The target is VP5 from Microviridae: MILNIYAIRDTKSGYMNPTFELNDAVAMRNFQYACQQTDSMLFACASDFELYQIGWYNTETGSIEDGIPHRFLCSGTDAVMAELNKKE

The starting antibody Fv, with heavy (HC) and light (LC) chains each numbered sequentially: VH: EVKLVESEGGLVQPGSSMKFSCTASGFTLSDYFMAWVRQVPGKGLEWVANINLAGSSADYLDSLKSRFIISRDNAKNILYLQMSSLKSEDTATYYCAREGEGNSHEYWGQGTTLTVSS VL: DIVMTQSQKFMSTSVGDRVSVTCKASQNVKKQLAWYQQKPGQSPKALIYSASNRHSGVPDRFTGSGSGTDFTLTINNVQSEDLAYFCQQTRSTVPTFGGGTKLEIK

Backbone model:
Amino acid sequence: MILNIYAIRDTKSGYMNPTFELNDAVAMRNFQYACQQTDSMLFACASDFELYQIGWYNTETGSIEDGIPHRFLCSGTDAVMAELNKKE
Amino acid sequence: EVKLVESEGGLVQPGSSMKFSCTASGFTLSDYFMAWVRQVPGKGLEWVANINLAGSSADYLDSLKSRFIISRDNAKNILYLQMSSLKSEDTATYYCAREGEGNSHEYWGQGTTLTVSS
Amino acid sequence: DIVMTQSQKFMSTSVGDRVSVTCKASQNVKKQLAWYQQKPGQSPKALIYSASNRHSGVPDRFTGSGSGTDFTLTINNVQSEDLAYFCQQTRSTVPTFGGGTKLEIK
């Protein structure tokens, strides 16, 4: 199967460690959850963080394919705003 | 069941504006990149635009960038395409599409026809 | 933009045949290529992603192959409703389509 490779970009320091997720929905959910942790940098400085897809991983062959240009999913600000809209 | 339904098309004169909507059901719109693709009668498919999950960033076919605006209302599960300064070459069937695996267009609406004629 | 060329615009075939539809990219798209089917009066349907992976529910009579610039969709057991096939590169920001290949069923 093909997994998507995601990374959070800190606009101040670069890309954080990548994760391997099934699809955009899982990656978005995990990013939104991380942006809600009130003791984290992702919460405190949400506008500094951006979620990208950076490639694909084939679990059958072990091959990695780059996704250049990186596919921009949303910002930390977008993720926080999306959660506030759900809590109404 | 994933379902995408475009709003009704129409016949308009050159220079006119038109806005299509695409209502999504069976999935959470904000989890997906969404796209518009058009098909000129008797010709192939032409990608028009896409928009990221939050609606904060969009990409366009260069020739359409100045006249077309893609947008989304995630609370209502609706995707939009605003078209202005319409030309006869914009005559096509327009499809709303959901992006998925391999950045392919996994699900397509039934299509809606725009005719631009004097 | 990356130009996608399907050199055969029409292909004559018969129900039950095996046909190969080709697609060539103007530059290396690695395995980032999709195939679509369109039947008369219907919207396109996704068949293949990432060059060789079938979308859910797609019959195994459809097989995608190739990488880089040269790609093939192989269709076994052609049916009377198999009319048109389009390739699309999904590597660039503007993911362009091929011009399509129509099957003419005898």

All structures and outcomes here are computed predictions, untested by experiment.

## Trial 1: HC 103

Proline in place of HC Asn103, in CDR-H3, is expected to reduce affinity. The asparagine lies against target Trp56 and Arg71 and hydrogen-bonds to the arginine. Proline has no polar side-chain group to make that bond and only grazes both residues, which probably explains the loss. The starting design remains the current lead.

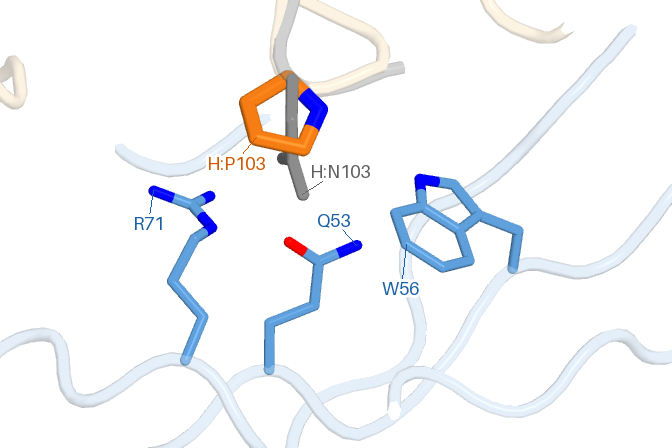
Proline in place of HC Asn103, with the old side chain gray, the new one orange, and target Gln53, Trp56 and Arg71 blue. Each close-up shows one of several predicted models, with close polar atoms joined by dashes; the discussion ignores those that don't recur across predictions.

## Trial 2: HC 33 and LC 91

Aspartate in place of HC Phe33, together with threonine in place of LC Arg91, is expected to reduce affinity sharply. The CDR-H1 phenylalanine rests on target Arg71 and Leu73, and the CDR-L3 arginine forms a salt bridge with target Asp66. The variant has no reliable placement on the target. Losing either the aromatic surface or the charge pair could be responsible, and both changes are dropped.

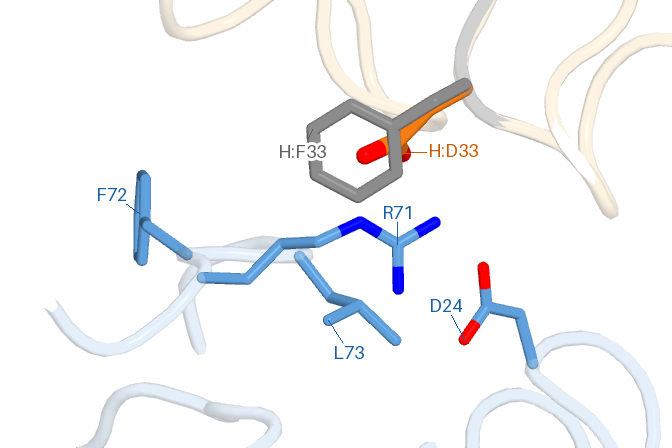
Aspartate in place of HC Phe33, overlaid on the earlier design's pose, with target Asp24, Arg71, Phe72 and Leu73.

## Trial 3: LC 32 and LC 53

With arginine in place of LC Gln32 and tyrosine in place of LC Asn53, the model points to enhanced affinity. In CDR-L1, the arginine keeps the glutamine's contact with target Trp56 and adds packing and a salt bridge with Glu65. In CDR-L2, the asparagine hardly reached target Ile2, whereas the tyrosine sits against it and hydrogen-bonds to Asn58 and Glu60.

HC Leu53 loses its packing against target Leu73, but the longer side chains apparently more than compensate. Both enter the current lead, with their separate shares unknown.

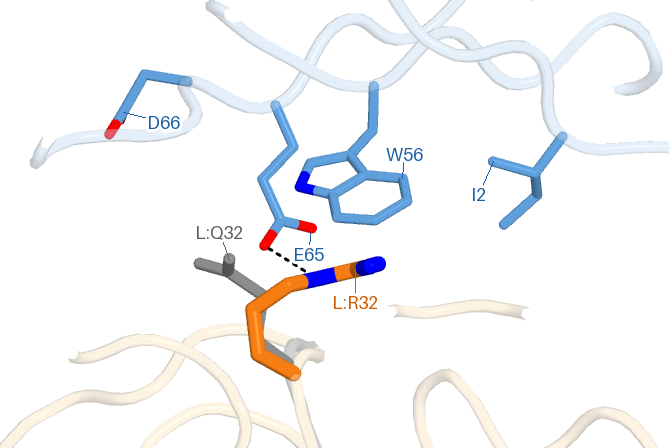
Arginine in place of LC Gln32, with target Ile2, Trp56, Glu65 and Asp66.

## Trial 4: HC 56 and LC 53

A large reduction in affinity is expected from arginine in place of HC Ser56 and alanine in place of LC Tyr53. The CDR-H2 serine hydrogen-bonds to target Asp78. Arginine might seem a natural partner for that acid, but may be too long for the space, while alanine gives up the ring and hydroxyl that engaged target Ile2, Asn58 and Glu60. No dependable complex emerges to separate these explanations, and neither change is kept.

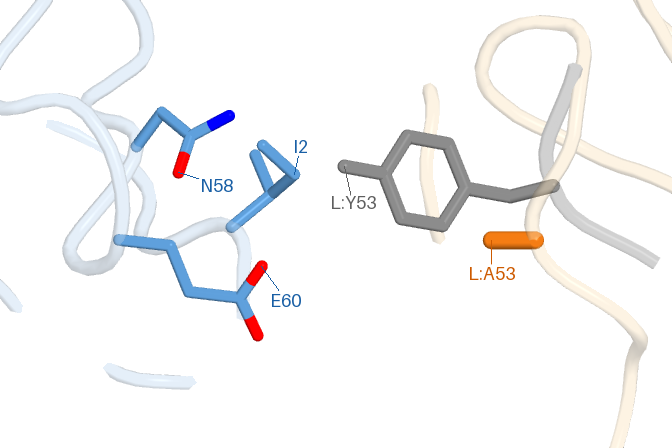
Alanine in place of LC Tyr53, with target Ile2, Asn58 and Glu60.

## Trial 5: HC 54

Glycine in place of HC Ala54 is expected to enhance affinity. The alanine presses on target Asp78, while glycine only brushes Leu73, Cys74 and Asp78. The gains appear elsewhere: HC Leu53 shows both packing and a backbone hydrogen bond with target Leu73, and HC Glu99 forms a salt bridge with target Arg71. Removing the methyl group, or freeing the backbone, plausibly lets CDR-H2 settle more snugly. Glycine joins the current lead.

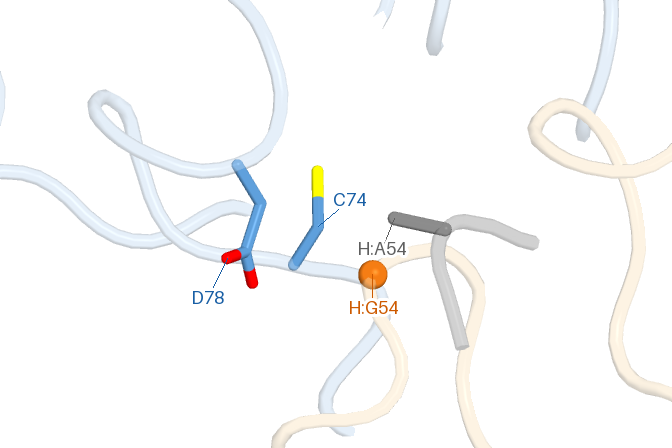
Glycine in place of HC Ala54, with target Cys74 and Asp78.

## Trial 6: HC 52 and LC 53

Arginine in place of HC Asn52, paired with asparagine in place of LC Tyr53, is expected to reduce affinity greatly. HC Asn52 nestles against target Leu73 and hydrogen-bonds to its backbone, a short-range job that a long arginine seems ill suited to. The LC change also surrenders the tyrosine's reach toward target Ile2, Asn58 and Glu60. The variant's position is too uncertain to assign blame, and the current lead stands.

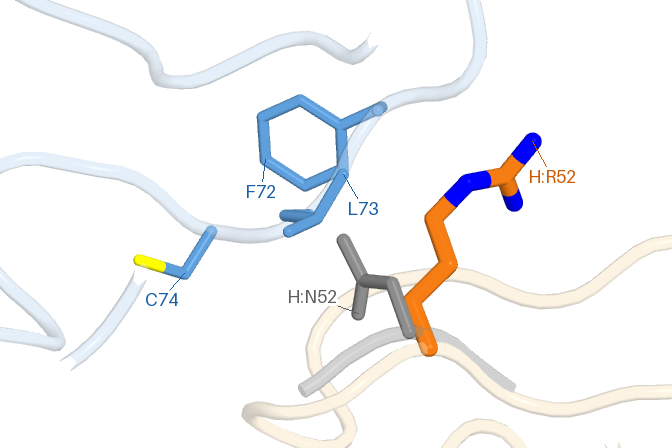
Arginine in place of HC Asn52, with target Phe72, Leu73 and Cys74.

## Trial 7: HC 32 and HC 52

Phenylalanine in place of HC Tyr32 and aspartate in place of HC Asn52 bring a steep reduction in expected affinity. Tyr32 only skims target Ala25, so Asn52 is the likelier sensitive site. Aspartate matches asparagine's size but lacks the amide NH2 that can donate to a backbone carbonyl on target Leu73. That remains an inference, since two residues change and the model finds no convincing fit. Both are discarded.

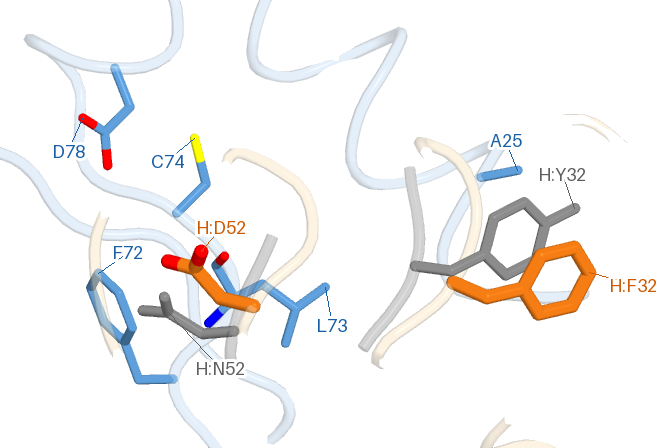
Aspartate in place of HC Asn52 and phenylalanine in place of HC Tyr32, with target Ala25, Phe72, Leu73, Cys74 and Asp78.

## Trial 8: HC 52 and HC 99

Affinity is expected to fall markedly with isoleucine in place of HC Asn52 and aspartate in place of HC Glu99. Isoleucine lies against target Phe72 and Leu73 but cannot make asparagine's hydrogen bond. Aspartate, one carbon shorter than glutamate, loses the salt bridge to target Arg71 and finds no lasting partner.

HC Leu53 also loses its packing and backbone bond with target Leu73, and LC Tyr53 its bond to target Glu60. Hydrophobic contact apparently cannot make up for these losses, and the pair is set aside.

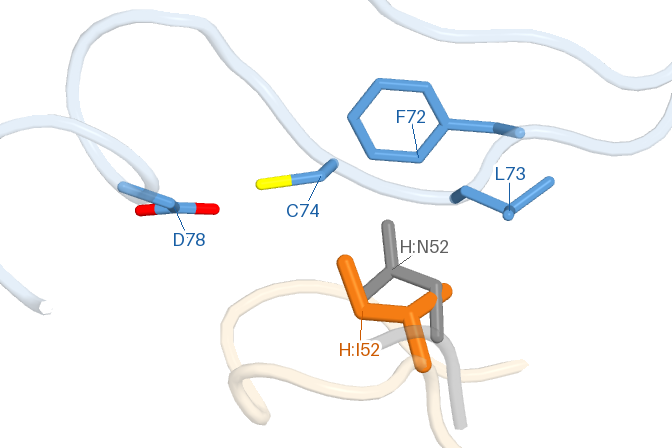
Isoleucine in place of HC Asn52, with target Phe72, Leu73, Cys74 and Asp78.

## Trial 9: HC 33 and LC 93

Leucine in place of HC Phe33, combined with arginine in place of LC Thr93, is expected to reduce affinity severely. Leucine is hydrophobic but lacks the flat ring that covers target Arg71 and Leu73. In CDR-L3, a bulky charged residue replaces a threonine that just reaches target Pro69. As in trial 2, a variant without Phe33 cannot be placed with confidence, though both times a second change clouds the cause. Neither change is retained.

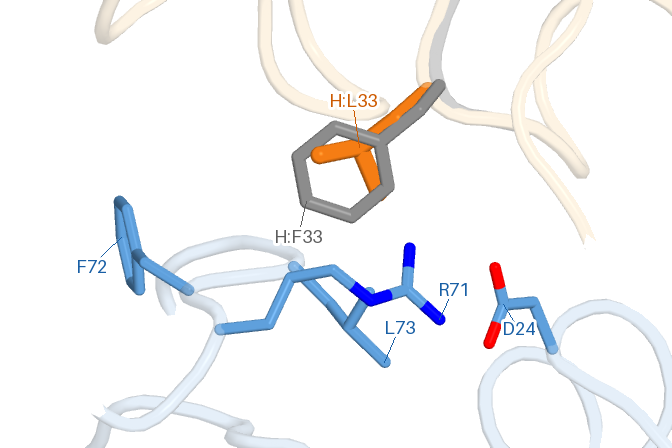
Leucine in place of HC Phe33, with target Asp24, Arg71, Phe72 and Leu73.

## Trial 10: LC 30

Arginine in place of LC Lys30 is expected to leave affinity about the same. Both long, positive side chains lie along target Glu65 and form a salt bridge with Asp66, so this CDR-L1 position does the same job either way. HC Asn103 loses its packing on target Trp56 without evident cost. The current lead keeps lysine.

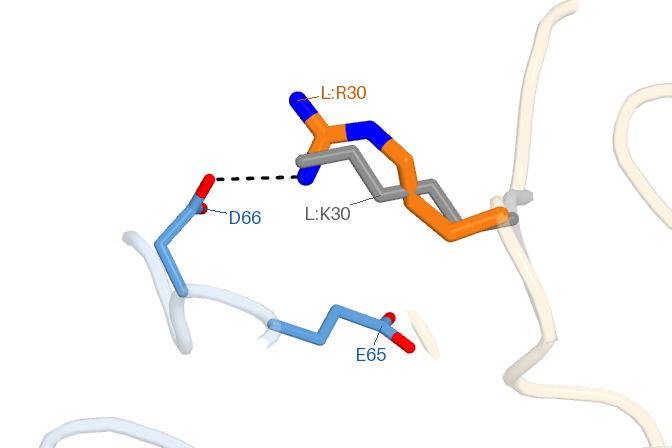
Arginine in place of LC Lys30, with target Glu65 and Asp66.

## Trial 11: HC 101

The prediction for asparagine in place of HC Glu101 is enhanced affinity. The CDR-H3 glutamate has no stable partner, and asparagine makes only glancing contact with target Leu22. Elsewhere, HC Asp31 gains a salt bridge with target Lys86, and LC Arg91 a hydrogen bond to the backbone of target Ile68. Shedding an unpaired charge may help the Fv seat itself, though the local contact explains little. Asn101 is carried forward.

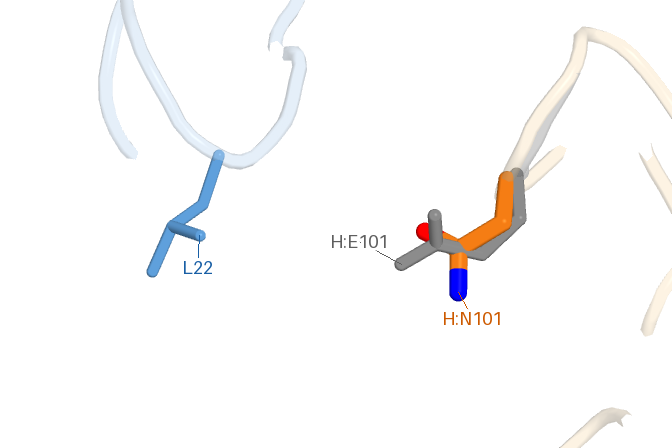
Asparagine in place of HC Glu101, with target Leu22.

## Trial 12: HC 32 and HC 101

Phenylalanine in place of HC Tyr32, along with lysine in place of HC Asn101, is expected to reduce affinity. The faint contacts with target Ala25 and Leu22, respectively, disappear. So do the salt bridge from HC Asp31 to target Lys86 and the packing of HC Asn103 on target Trp56. Lysine, like glutamate before it, may be a long charged residue with nothing to pair with, but the missing tyrosine hydroxyl could matter too. The current lead is unchanged.

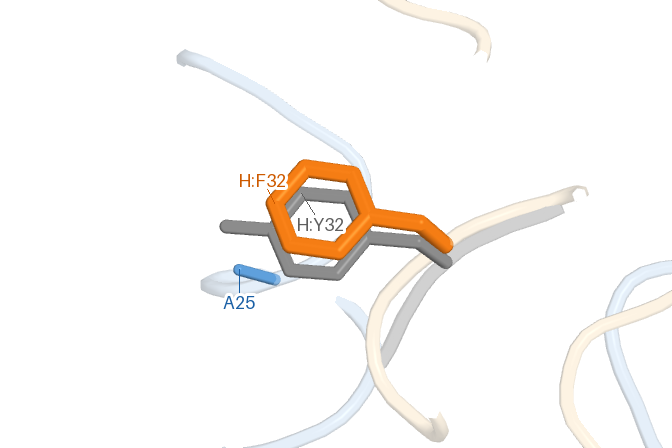
Phenylalanine in place of HC Tyr32, with target Ala25.

## Trial 13: HC 53

With lysine in place of HC Leu53, expected affinity drops drastically. The leucine fits against target Met28 and Leu73, and its backbone hydrogen-bonds to that of Leu73. Lysine probably forces a charge into this hydrophobic patch, and no credible binding arrangement is found. Because it is the only change, the loss can be tied to this position. Leucine stays.

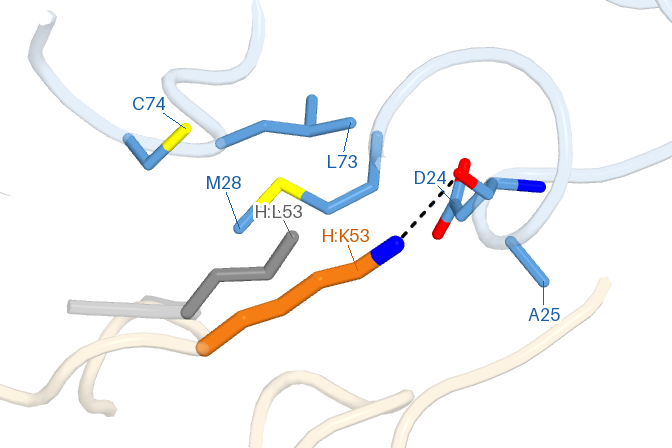
Lysine in place of HC Leu53, with target Asp24, Ala25, Met28, Leu73 and Cys74.

## Trial 14: HC 103

Glycine in place of HC Asn103 is expected to reduce affinity. The packing against target Trp56 and Arg71 and the hydrogen bond to Arg71 all go, as does the salt bridge from HC Glu99 to that arginine. A more flexible CDR-H3 may hold its other residues less steadily. The change is not adopted.

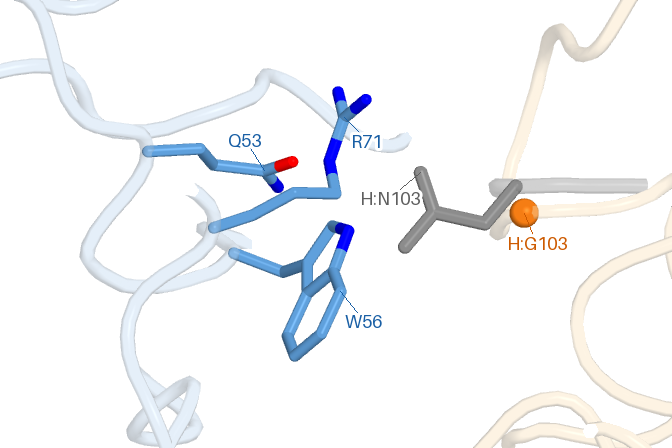
Glycine in place of HC Asn103, with target Gln53, Trp56 and Arg71.

## Trial 15: HC 103 and LC 30

Together, proline in place of HC Asn103 and arginine in place of LC Lys30 are expected to enhance affinity. Proline again trades asparagine's packing and hydrogen bond for light contact with target Trp56 and Arg71. Arginine now forms salt bridges with both target Glu65 and Asp66 and hydrogen-bonds to the Asp66 backbone. HC Asn101 gains hydrogen bonds to target Asn4 and the Leu22 backbone.

Three links are lost: HC Asp31 to target Lys86, LC Tyr53 to target Glu60, and LC Arg91 to target Asp66. Neither change helped alone in earlier designs, so the benefit may depend on their pairing or on the changes made since, perhaps with proline shaping the loop around Asn101. Both pass into the current lead.

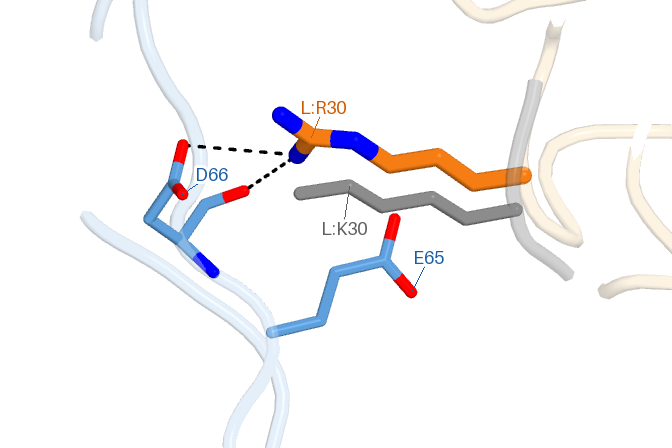
Arginine in place of LC Lys30, with target Glu65 and Asp66.

## Trial 16: LC 53

Little difference in affinity is expected from methionine in place of LC Tyr53. By now the tyrosine rests on target Met1 and Ile2 without its earlier hydrogen bonds. Methionine keeps the Ile2 contact, suggesting that a sizeable hydrophobic side chain is enough here. Tyrosine remains in the current lead.

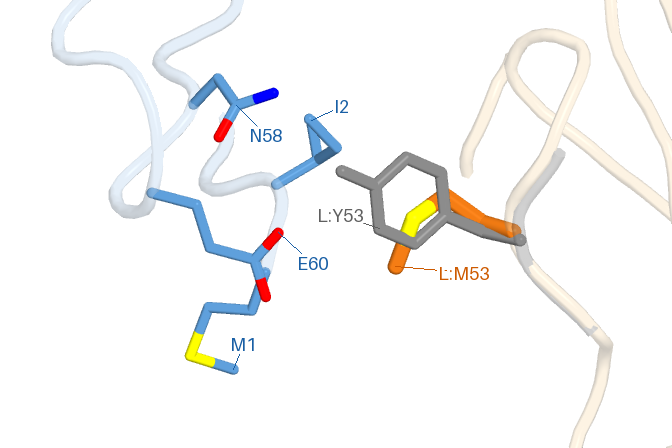
Methionine in place of LC Tyr53, with target Met1, Ile2, Asn58 and Glu60.

## Trial 17: HC 103

Glycine in place of HC Pro103 is expected to reduce affinity. The light contacts with target Trp56 and Arg71 vanish, and HC Asn101 loses its bonds to target Asn4 and Leu22. LC Tyr53 regains a hydrogen bond to target Asn58, apparently too little to compensate. This fits the idea that proline works by stiffening CDR-H3, and it is retained.

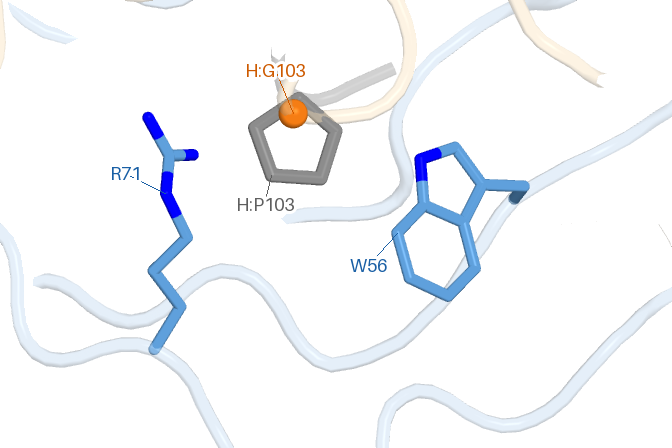
Glycine in place of HC Pro103, with target Trp56 and Arg71.

## What VP5 wants from a binder

The best design comes from trial 15 and is expected to have far higher affinity than the start, with a confidently modelled interface. It carries HC Gly54, Asn101 and Pro103, and LC Arg30, Arg32 and Tyr53.

Its sequence is: VH: EVKLVESEGGLVQPGSSMKFSCTASGFTLSDYFMAWVRQVPGKGLEWVANINLGGSSADYLDSLKSRFIISRDNAKNILYLQMSSLKSEDTATYYCAREGNGPSHEYWGQGTTLTVSS VL: DIVMTQSQKFMSTSVGDRVSVTCKASQNVRKRLAWYQQKPGQSPKALIYSASYRHSGVPDRFTGSGSGTDFTLTINNVQSEDLAYFCQQTRSTVPTFGGGTKLEIK

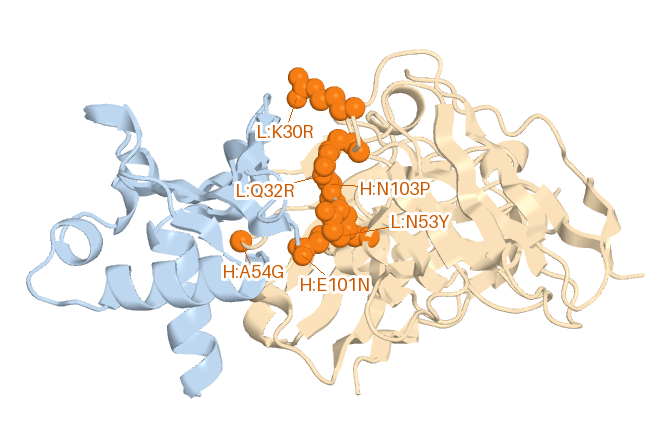
The final complex, with the target pale blue, the binder pale orange, and side chains that differ from the start as orange spheres.

Around target Arg71 to Leu73, the predictions favor a close fit from the heavy chain. The clearest case is hydrophobic HC Leu53, against target Met28 and Leu73, with glycine beside it at HC 54. They also favor keeping aromatic HC Phe33, the HC Asn52 amide that bonds to the target backbone, and HC Glu99, long enough to reach target Arg71, although these were only altered in pairs.

On the light chain, they favor arginines at LC 30 and 32 facing acidic target Glu65 and Asp66, and tyrosine or methionine at LC 53 against target Ile2. In CDR-H3, they favor a neutral amide at HC 101, supported in this combination by proline at HC 103.

The predictions argue against a positive charge at HC 53, glycine at HC 103 and unpaired charges at HC 101. More tentatively, they disfavor replacing HC Asn52 or Phe33, or shortening LC 53.